Biochemist: The target is an EVE domain-containing protein from Actinoplanes, and the starting design is a 92-residue minibinder.

Target: MAHWLLQTNSKDERVTPGTAAWPIRRHRERVEPGDGVVVWRSGRGGGVVAAGVVSGKAGDHTAIDVTLDRVFPVIGRETLKADERFAGAQVLRAPGGGNPLPVDQPAWEAIEERIPPQGPVAATVRGAAAAVAAGATAVREALRTAVKRN

Starting binder: SEEERRQAEEDIRFIAEILAVFERRLDGTPKEGEEEIYTYGEIYDYLVDNFDFMADQVKELIAKGESKEQAEQYLDLMEEVEELLERTEAKL

Co-folded model of the target and the binder:
């Protein structure tokens, strides 16, 4: 059984208990029904927000059905980044390269240990992209100056 | 370490490839298989995450006093991200 990560944004309506189709373009031949899945909300304040399984696969392998049985308050990027089992995960290093991303067993365990016990329906997923461009130039310029001084 | 240096080279290459995909989408010239992968909202969020990742990598390189060349590669990519953020925001 393999483990996979699906990247999405803060407004994705598929992040709710139940089954939805997810387009895929990577690992089409490897992902199979029964494989474990987590959903990663991208952007600031993001991280793992749901868990479930691959429950089906399109005949042309361009999409999978994912049944999410757990939706929970975000397991934050910074929390997972601090766990050495997850610190090397592909989603942290070069996000946006396509779905799904593989999750090795140690990284999966880091996530799974933090999933709350199954209980009442999880809180509504919230999020709004924060405007970032205003501060980004200042940060880059400061870092370039610091690099030159070294 | 040599392993850390090699990983950074891979990360830089992968991020550059990802930014090229996003730029083609913004230009309206996607390659086969690229045209429907991401919404502009997703591209925006991924750009933010890549910027933040690269800023953190530069801070680590400065703190260690290592790999000035790699730090400058990250900074150049961060500048590209700034331009793409502006273009992507216009599409939201």
């Amino acid at each position: 059984m393999a483990h996979w990560l699906l990247q999405t944004n803060s407004k994705d309506e598929r992040v709710t208990p139940g089954t939805a189709a997810w387009p895929i373009r990577r690992h089409r031949e490897r992902v199979e029904p029964g494989d474990g899945v987590v959903v990663w909300r991208s952007g600031r304040g993001g991280g793992v927000v749901a868990a479930g399984v691959v429950s089906g696969k399109a005949g042309d392998h361009t999409a999978i059905d994912v049944t999410l049985d757990r939706v929970f308050p975000v397991i934050g990027r910074e929390t997972l980044k601090a766990d050495e089992r997850f610190a090397g995960a592909q989603v942290l290093r070069a996000p946006g390269g396509g779905n799904p991303l593989p999750v090795d067993q140690p990284a999966w365990e880091a996530i799974e240990e933090r999933i709350p016990p199954q209980g009442p329906v999880a809180a509504t997923v919230r999020g709004a992209a924060a405007a970032v461009a205003a501060g980004a130039t200042a940060v880059r310029e400061a870092l370039r100056t610091a690099v030159k001084r070294n | 370490s040599e392993e850390e240096r090699r990983q950074a080279e891979e990360d830089i290459r992968f991020i550059a490839e990802i930014l090229a995909v996003f730029e083609r989408r913004l230009d309206g010239t996607p390659k086969e298989g690229e045209e429907e992968i991401y919404t502009y909202g997703e591209i925006y969020d991924y750009l933010v995450d890549n910027f933040d990742f690269m800023a953190d990598q530069v801070k680590e390189l400065i703190a260690k006093g290592e790999s000035k060349e790699q730090a400058e590669q990250y900074l150049d990519l961060m500048e590209e991200v700034e331009e793409l953020l502006e273009r992507t925001e216009a599409k939201l």

How does the binder sit?

Structural biologist: Every structure and binding effect here comes from computational prediction, and none is measured. Binder helix 1 lies against the target's Arg93 and the loop from Ala94 to Gly97. Helix 3 runs from the target's Asn9, past Ser42 to Arg44, to its C-terminal helix. Binder helix 4 also lies along that helix, offering nonpolar side chains to the target's Leu143 and Val147 and acidic ones to Arg140 and Arg144.

Biochemist: Call the best design so far the parent. Would a binder with p.Val58Leu outcompete it for the target?

Structural biologist: Plausibly not; they look evenly matched in the prediction. Val58, on binder helix 3, rests against the target's Leu143, and leucine does the same. Binder Tyr46 also picks up a contact with target Pro95. The site seems to accept either aliphatic side chain, and the parent stays.

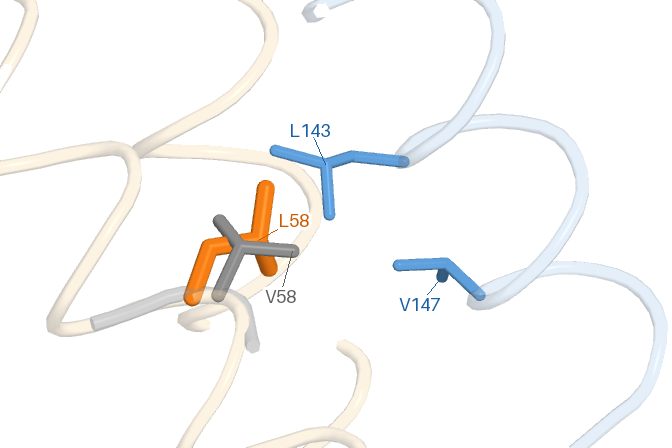
The p.Val58Leu site, with the old side chain in gray, the new one in orange, and target Leu143 and Val147 in blue. Only one of the repeated predictions is pictured each time, with dashes for its possible hydrogen bonds; only those that persist from model to model count as bonds in the text.

Biochemist: Does p.Phe51Val tend to improve or spoil binding?

Structural biologist: It is predicted to spoil it badly. Phe51, on binder helix 3, lies against Ala136, Val139 and Arg140 of the target's C-terminal helix. With valine, no reliable binding arrangement emerges. A short, branched side chain probably cannot cover the surface that the ring spans, so Phe51 is retained.

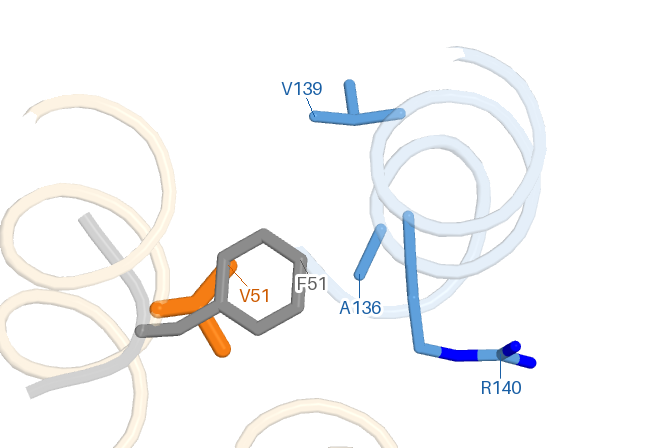
The p.Phe51Val variant laid onto the parent's pose, with target Ala136, Val139 and Arg140.

Biochemist: Classify p.Tyr44Leu as affinity-enhancing, affinity-reducing or neutral.

Structural biologist: Neutral, as modelled. Tyr44, on binder helix 3, only grazes the target's Ala130, Val132 and Ala133, and leucine makes no consistent contact. Elsewhere, binder Tyr46 meets target Pro95, binder Leu85 meets target Ala133, and binder Leu75 gains a backbone hydrogen bond to target Arg144. These bring no net advantage, and the parent is kept.

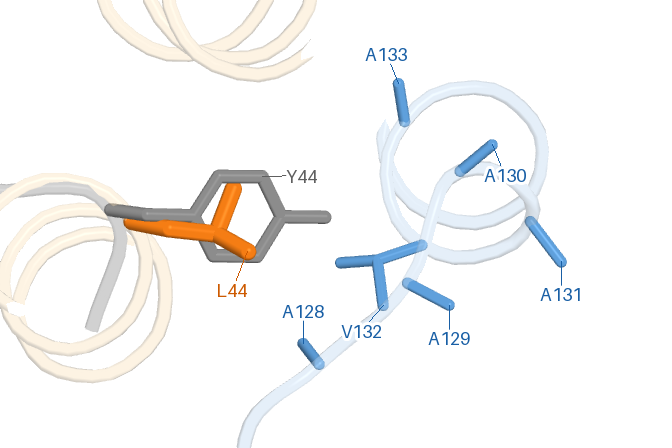
The p.Tyr44Leu site beside the target stretch from Ala128 to Ala133.

Biochemist: Up, down or flat: how does p.Tyr46Ala/p.Phe53Tyr affect binding?

Structural biologist: Down, in the prediction. Both positions are on binder helix 3. Tyr46 fits against the target's Gln7, Ser42 and Gly96, whereas alanine scarcely reaches Pro95 and Gly96. At binder position 53, tyrosine keeps phenylalanine's contact with target Arg93 and adds Leu92. Losing the Tyr46 ring is the likelier cause, though neither substitution is tested alone. Neither is carried forward.

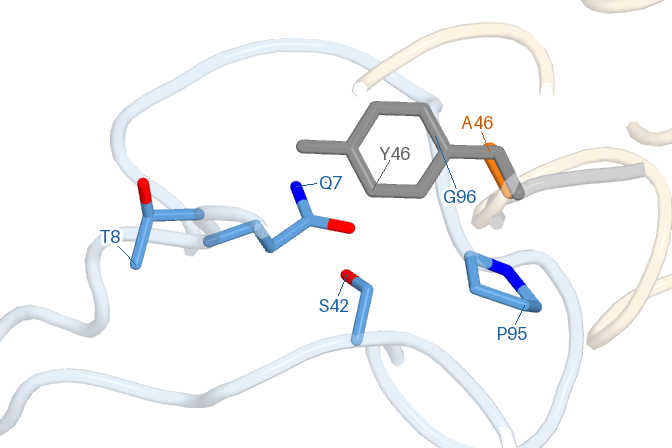
The p.Tyr46Ala site with target Gln7, Thr8, Ser42, Pro95 and Gly96.

Biochemist: True or false: compared with the parent, p.Glu42Tyr changes binding very little.

Structural biologist: False; predicted binding deteriorates sharply. Glu42, on binder helix 3, touches the target's Asn9 and sits near the like charge of its Asp12. Removing that repulsion might seem helpful, but the tyrosine design cannot be placed on the target with confidence. A bulky ring may fit poorly beside this polar loop. The parent stands.

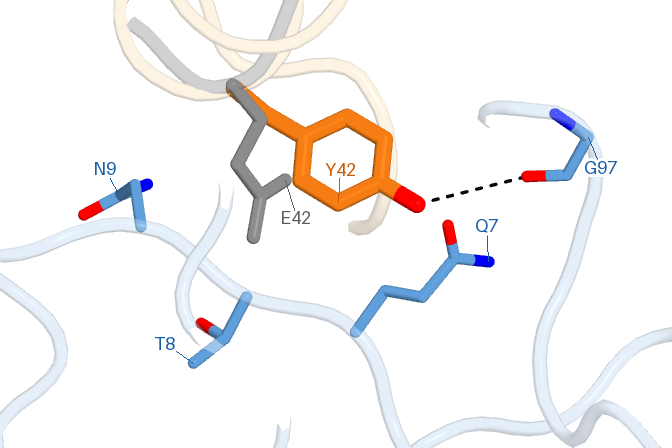
The p.Glu42Tyr site with target Gln7, Thr8, Asn9 and Gly97.

Biochemist: Is binding increased, decreased or unchanged by p.Gly33Glu?

Structural biologist: Increased, by prediction, and this design becomes the parent. Gly33, on binder helix 2, just brushes target Arg25, and glutamate has no steady partner. Binder Ile37 actually loses its contact with Arg25, and binder Tyr38 loses a hydrogen bond to the backbone of target Gly98, so the contacts don't explain the gain. Glutamate favors a helix more than glycine does and might steady the binder itself.

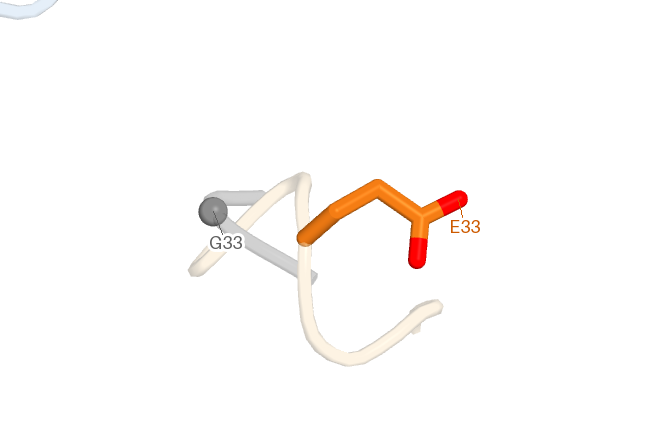
The p.Gly33Glu site, with no target residue close enough to be drawn.

Biochemist: Would p.Phe14Leu outcompete this parent?

Structural biologist: Yes, the prediction suggests it would. Phe14, on binder helix 1, rests on target Ala94, while leucine makes only glancing contact there. Nearby, binder Asp11 now packs against target Arg93, its salt-bridge partner. The smaller side chain may let the helix settle more comfortably along this loop. Leu14 is carried forward.

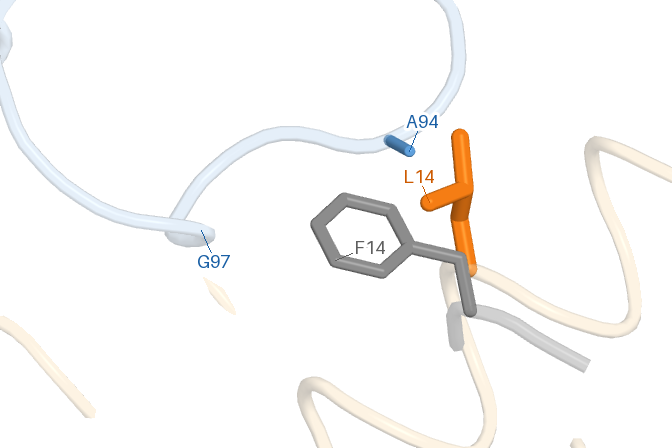
The p.Phe14Leu site with target Ala94 and Gly97.

Biochemist: Is p.Val48Ile likely to improve binding or spoil it?

Structural biologist: It seems to do neither in the model. Val48, on binder helix 3, contacts the target's Arg44 and Val132, and isoleucine retains only Arg44. The extra carbon apparently finds nothing useful to fill, so valine stays.

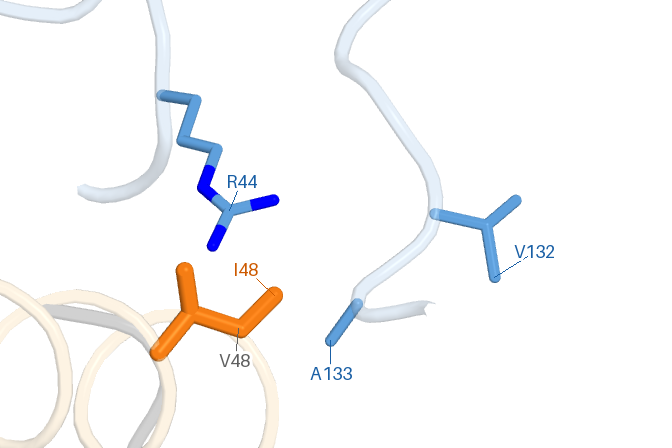
The p.Val48Ile site with target Arg44, Val132 and Ala133.

Biochemist: Would you class p.Ile18Trp as affinity-enhancing, affinity-reducing or neutral?

Structural biologist: Strongly affinity-reducing, as computed. Ile18, on binder helix 1, lies against the target's Ala94, Gly96 and Gly97. Tryptophan keeps these contacts and adds a hydrogen bond to the Ala94 backbone. Binder Leu14 also closes on target Ala94, binder Tyr44 hydrogen-bonds to the backbone of target Ala130, and target Arg25 trades binder Glu34 for Ile37. None of this explains the drop, though the large indole may be awkward against so close a loop. More contacts need not mean a better design, and Ile18 remains.

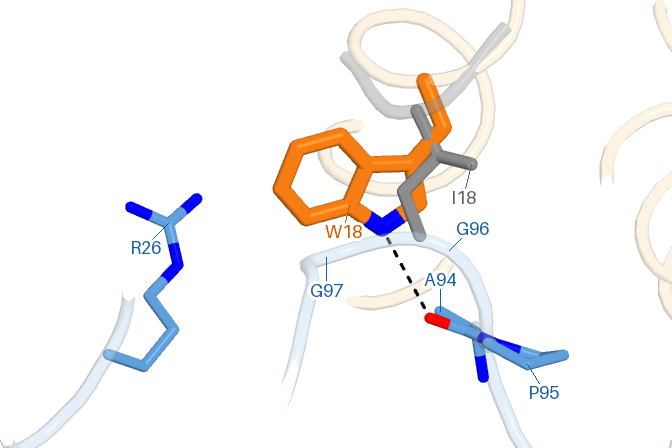
The p.Ile18Trp site with target Arg26 and the loop from Ala94 to Gly97.

Biochemist: Does binding go up, go down or stay flat with p.Phe22Pro?

Structural biologist: Predicted binding goes far down. Phe22, on binder helix 1, touches target Gly96 in the parent, and the proline design finds no convincing position on the target. Proline removes the aromatic ring and lacks the backbone amide hydrogen that a helix uses, so both packing and fold may suffer. The substitution is dropped.

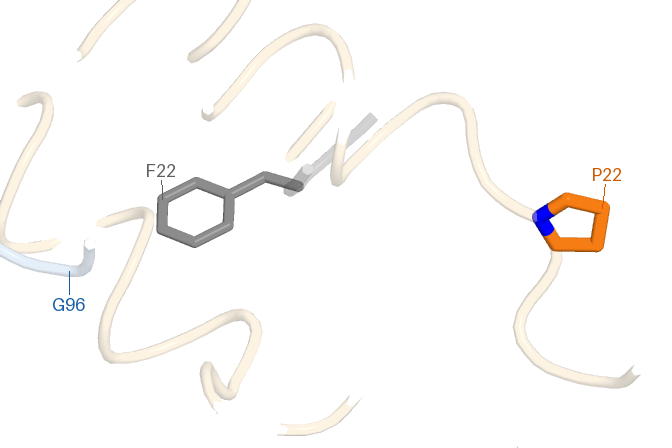
The p.Phe22Pro variant laid onto the parent's pose, with target Gly96.

Biochemist: True or false: p.Gly41Asn/p.Glu42Asp makes very little difference to binding.

Structural biologist: False; modelled binding improves, and both substitutions join the parent. On binder helix 3, Gly41 hardly reaches target Asn9, whereas asparagine packs against it. Binder Asp42 hydrogen-bonds to that same Asn9, replacing a glutamate that leaned on it close to the target's negative Asp12. Binder Asp45 gains contact with Asn9 and a hydrogen bond to the backbone of target Ser10, while binder Tyr44 settles on target Val132. Short polar side chains seem to suit the Asn9 loop, but the credit belongs to the pair.

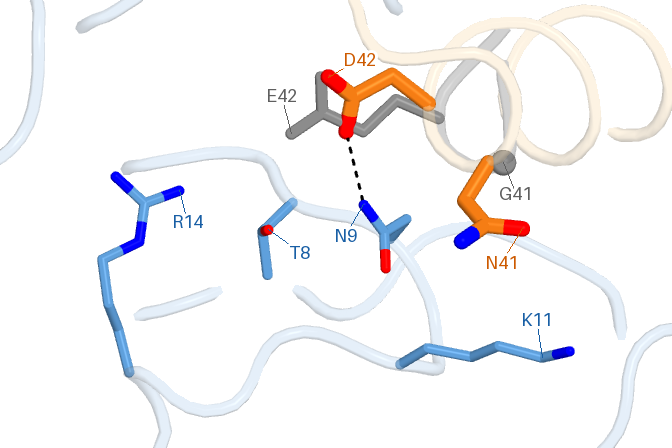
The p.Gly41Asn/p.Glu42Asp sites with target Thr8, Asn9, Lys11 and Arg14.

Biochemist: Classify binding after p.Leu14Phe as increased, decreased or unchanged.

Structural biologist: Greatly decreased, in the prediction. Binder Leu14 only skims the target's Gln90 and Ala94. The restored phenylalanine lands on target Arg25 and Gly96, rather than on Ala94 as in the starting design. Binder Gln7 and Asp11 lose their hold on target Arg93, including the salt bridge, and binder Ile15 leaves Ala94. Binder Ile37 and Glu89 gain contacts with target Arg25 and Ala131, respectively, but binder Asp56 nears the like charge of target Glu78. I infer that the ring displaces helix 1 in this background. Both comparisons favor leucine, which stays.

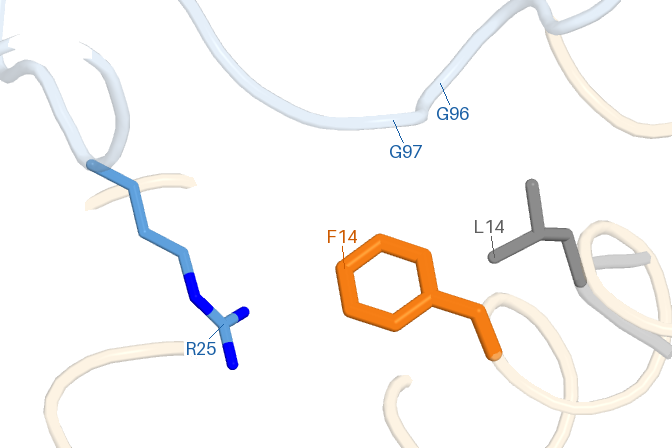
The p.Leu14Phe site, with the parent laid onto the variant's pose, and target Arg25, Gly96 and Gly97.

Biochemist: Would p.Asp52Asn outcompete the parent?

Structural biologist: No, it is expected to lose by a wide margin. Asp52, on binder helix 3, forms a salt bridge with target Arg44, and the asparagine design yields no dependable complex. Asparagine is nearly the same size but neutral, which points to the charge as what matters. Asp52 is kept.

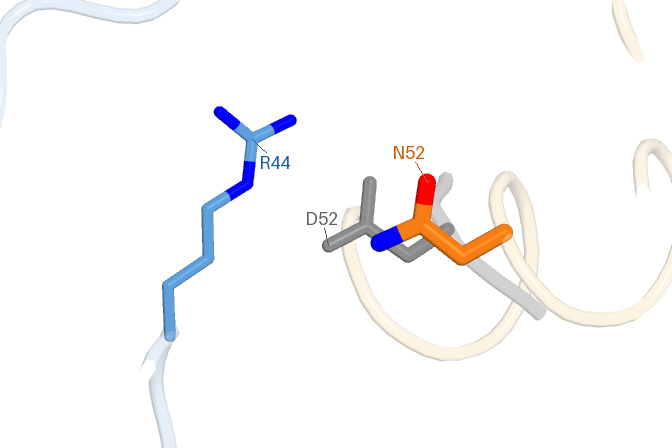
The p.Asp52Asn variant laid onto the parent's pose, with target Arg44.

Biochemist: Does p.Asp42Leu/p.Glu72Trp tend to improve or spoil binding?

Structural biologist: It spoils predicted binding severely. In the parent, binder Asp42 hydrogen-bonds to target Asn9, while Glu72, on binder helix 4, forms a salt bridge with target Arg144 and touches Val147. The new side chains cannot reproduce those polar interactions, and the design has no trustworthy placement. Trouble at position 42 would fit the earlier tyrosine result, but the bulky tryptophan could also be responsible. Neither is adopted.

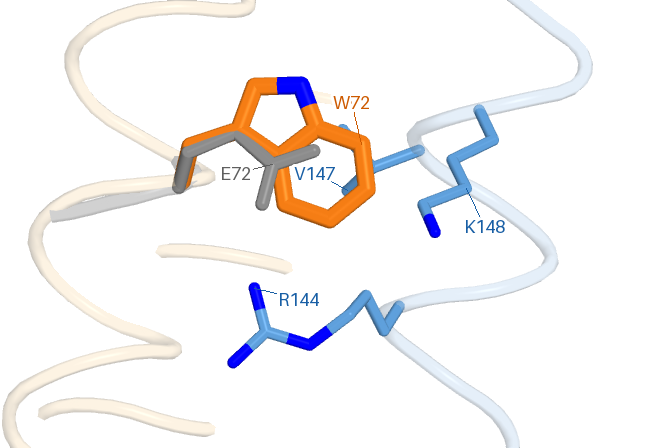
The p.Glu72Trp site, with the variant laid onto the parent's pose, and target Arg144, Val147 and Lys148.

Biochemist: Is p.Glu34Tyr/p.Glu72Val affinity-enhancing, affinity-reducing or neutral?

Structural biologist: Affinity-enhancing, as predicted, and both are carried forward. On binder helix 2, Glu34 pairs with target Arg28, whereas tyrosine lies against target Arg25; aromatic rings often pack well on arginine. Binder Val72 gives up the salt bridge to target Arg144 and the contact with Val147, and merely brushes the arginine. Binder Asn41 gains contact with target Lys11, while binder Tyr38 loses a hydrogen bond to Arg25. The two salt bridges appear dispensable in this combination, though either substitution could be driving the gain.

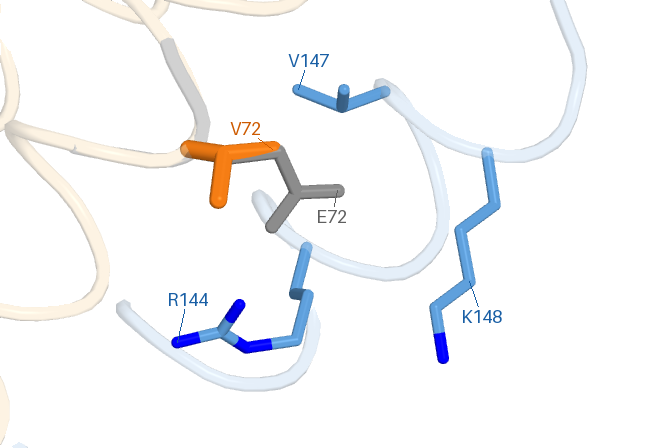
The p.Glu72Val site with target Arg144, Val147 and Lys148.

Biochemist: Which design is best overall?

Structural biologist: The one carrying p.Phe14Leu/p.Gly33Glu/p.Glu34Tyr/p.Gly41Asn/p.Glu42Asp/p.Glu72Val. Its predicted binding is far better than the starting design's, and its interface is modelled with confidence.

Final binder: SEEERRQAEEDIRLIAEILAVFERRLDGTPKEEYEEIYTYNDIYDYLVDNFDFMADQVKELIAKGESKEQAVQYLDLMEEVEELLERTEAKL

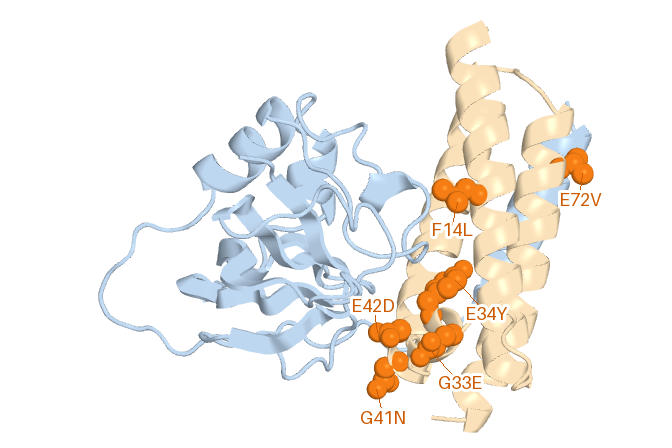
The whole final complex, with the target in pale blue, the binder in pale orange, and the side chains that differ from the start as orange spheres.

Biochemist: What does this target want from a binder?

Structural biologist: On binder helix 3, the predictions favor a large hydrophobic ring at 51 against the target's C-terminal helix, a negative charge at 52 facing target Arg44, and probably the Tyr46 ring near target Ser42 and Gly96. Beside target Asn9, they prefer the short polar pair of binder Asn41 and Asp42. Along the target's Ala94 to Gly97 loop, they favor medium-sized aliphatic side chains, binder Leu14 and Ile18. They also favor binder Glu33 over glycine, and Tyr34 together with Val72.

The best model retains binder Asp49, Asp56, Asp76, Glu79 and Glu82 against target arginines and a lysine, and binder Leu75 against target Leu143 and Val147, though no substitution tests these.

The predictions argue against aromatic bulk at binder positions 14, 18 and 42, proline at 22, shrinking Phe51 and neutralizing Asp52. The aliphatic substitutions tried at 44, 48 and 58 are tolerated but bring no expected gain.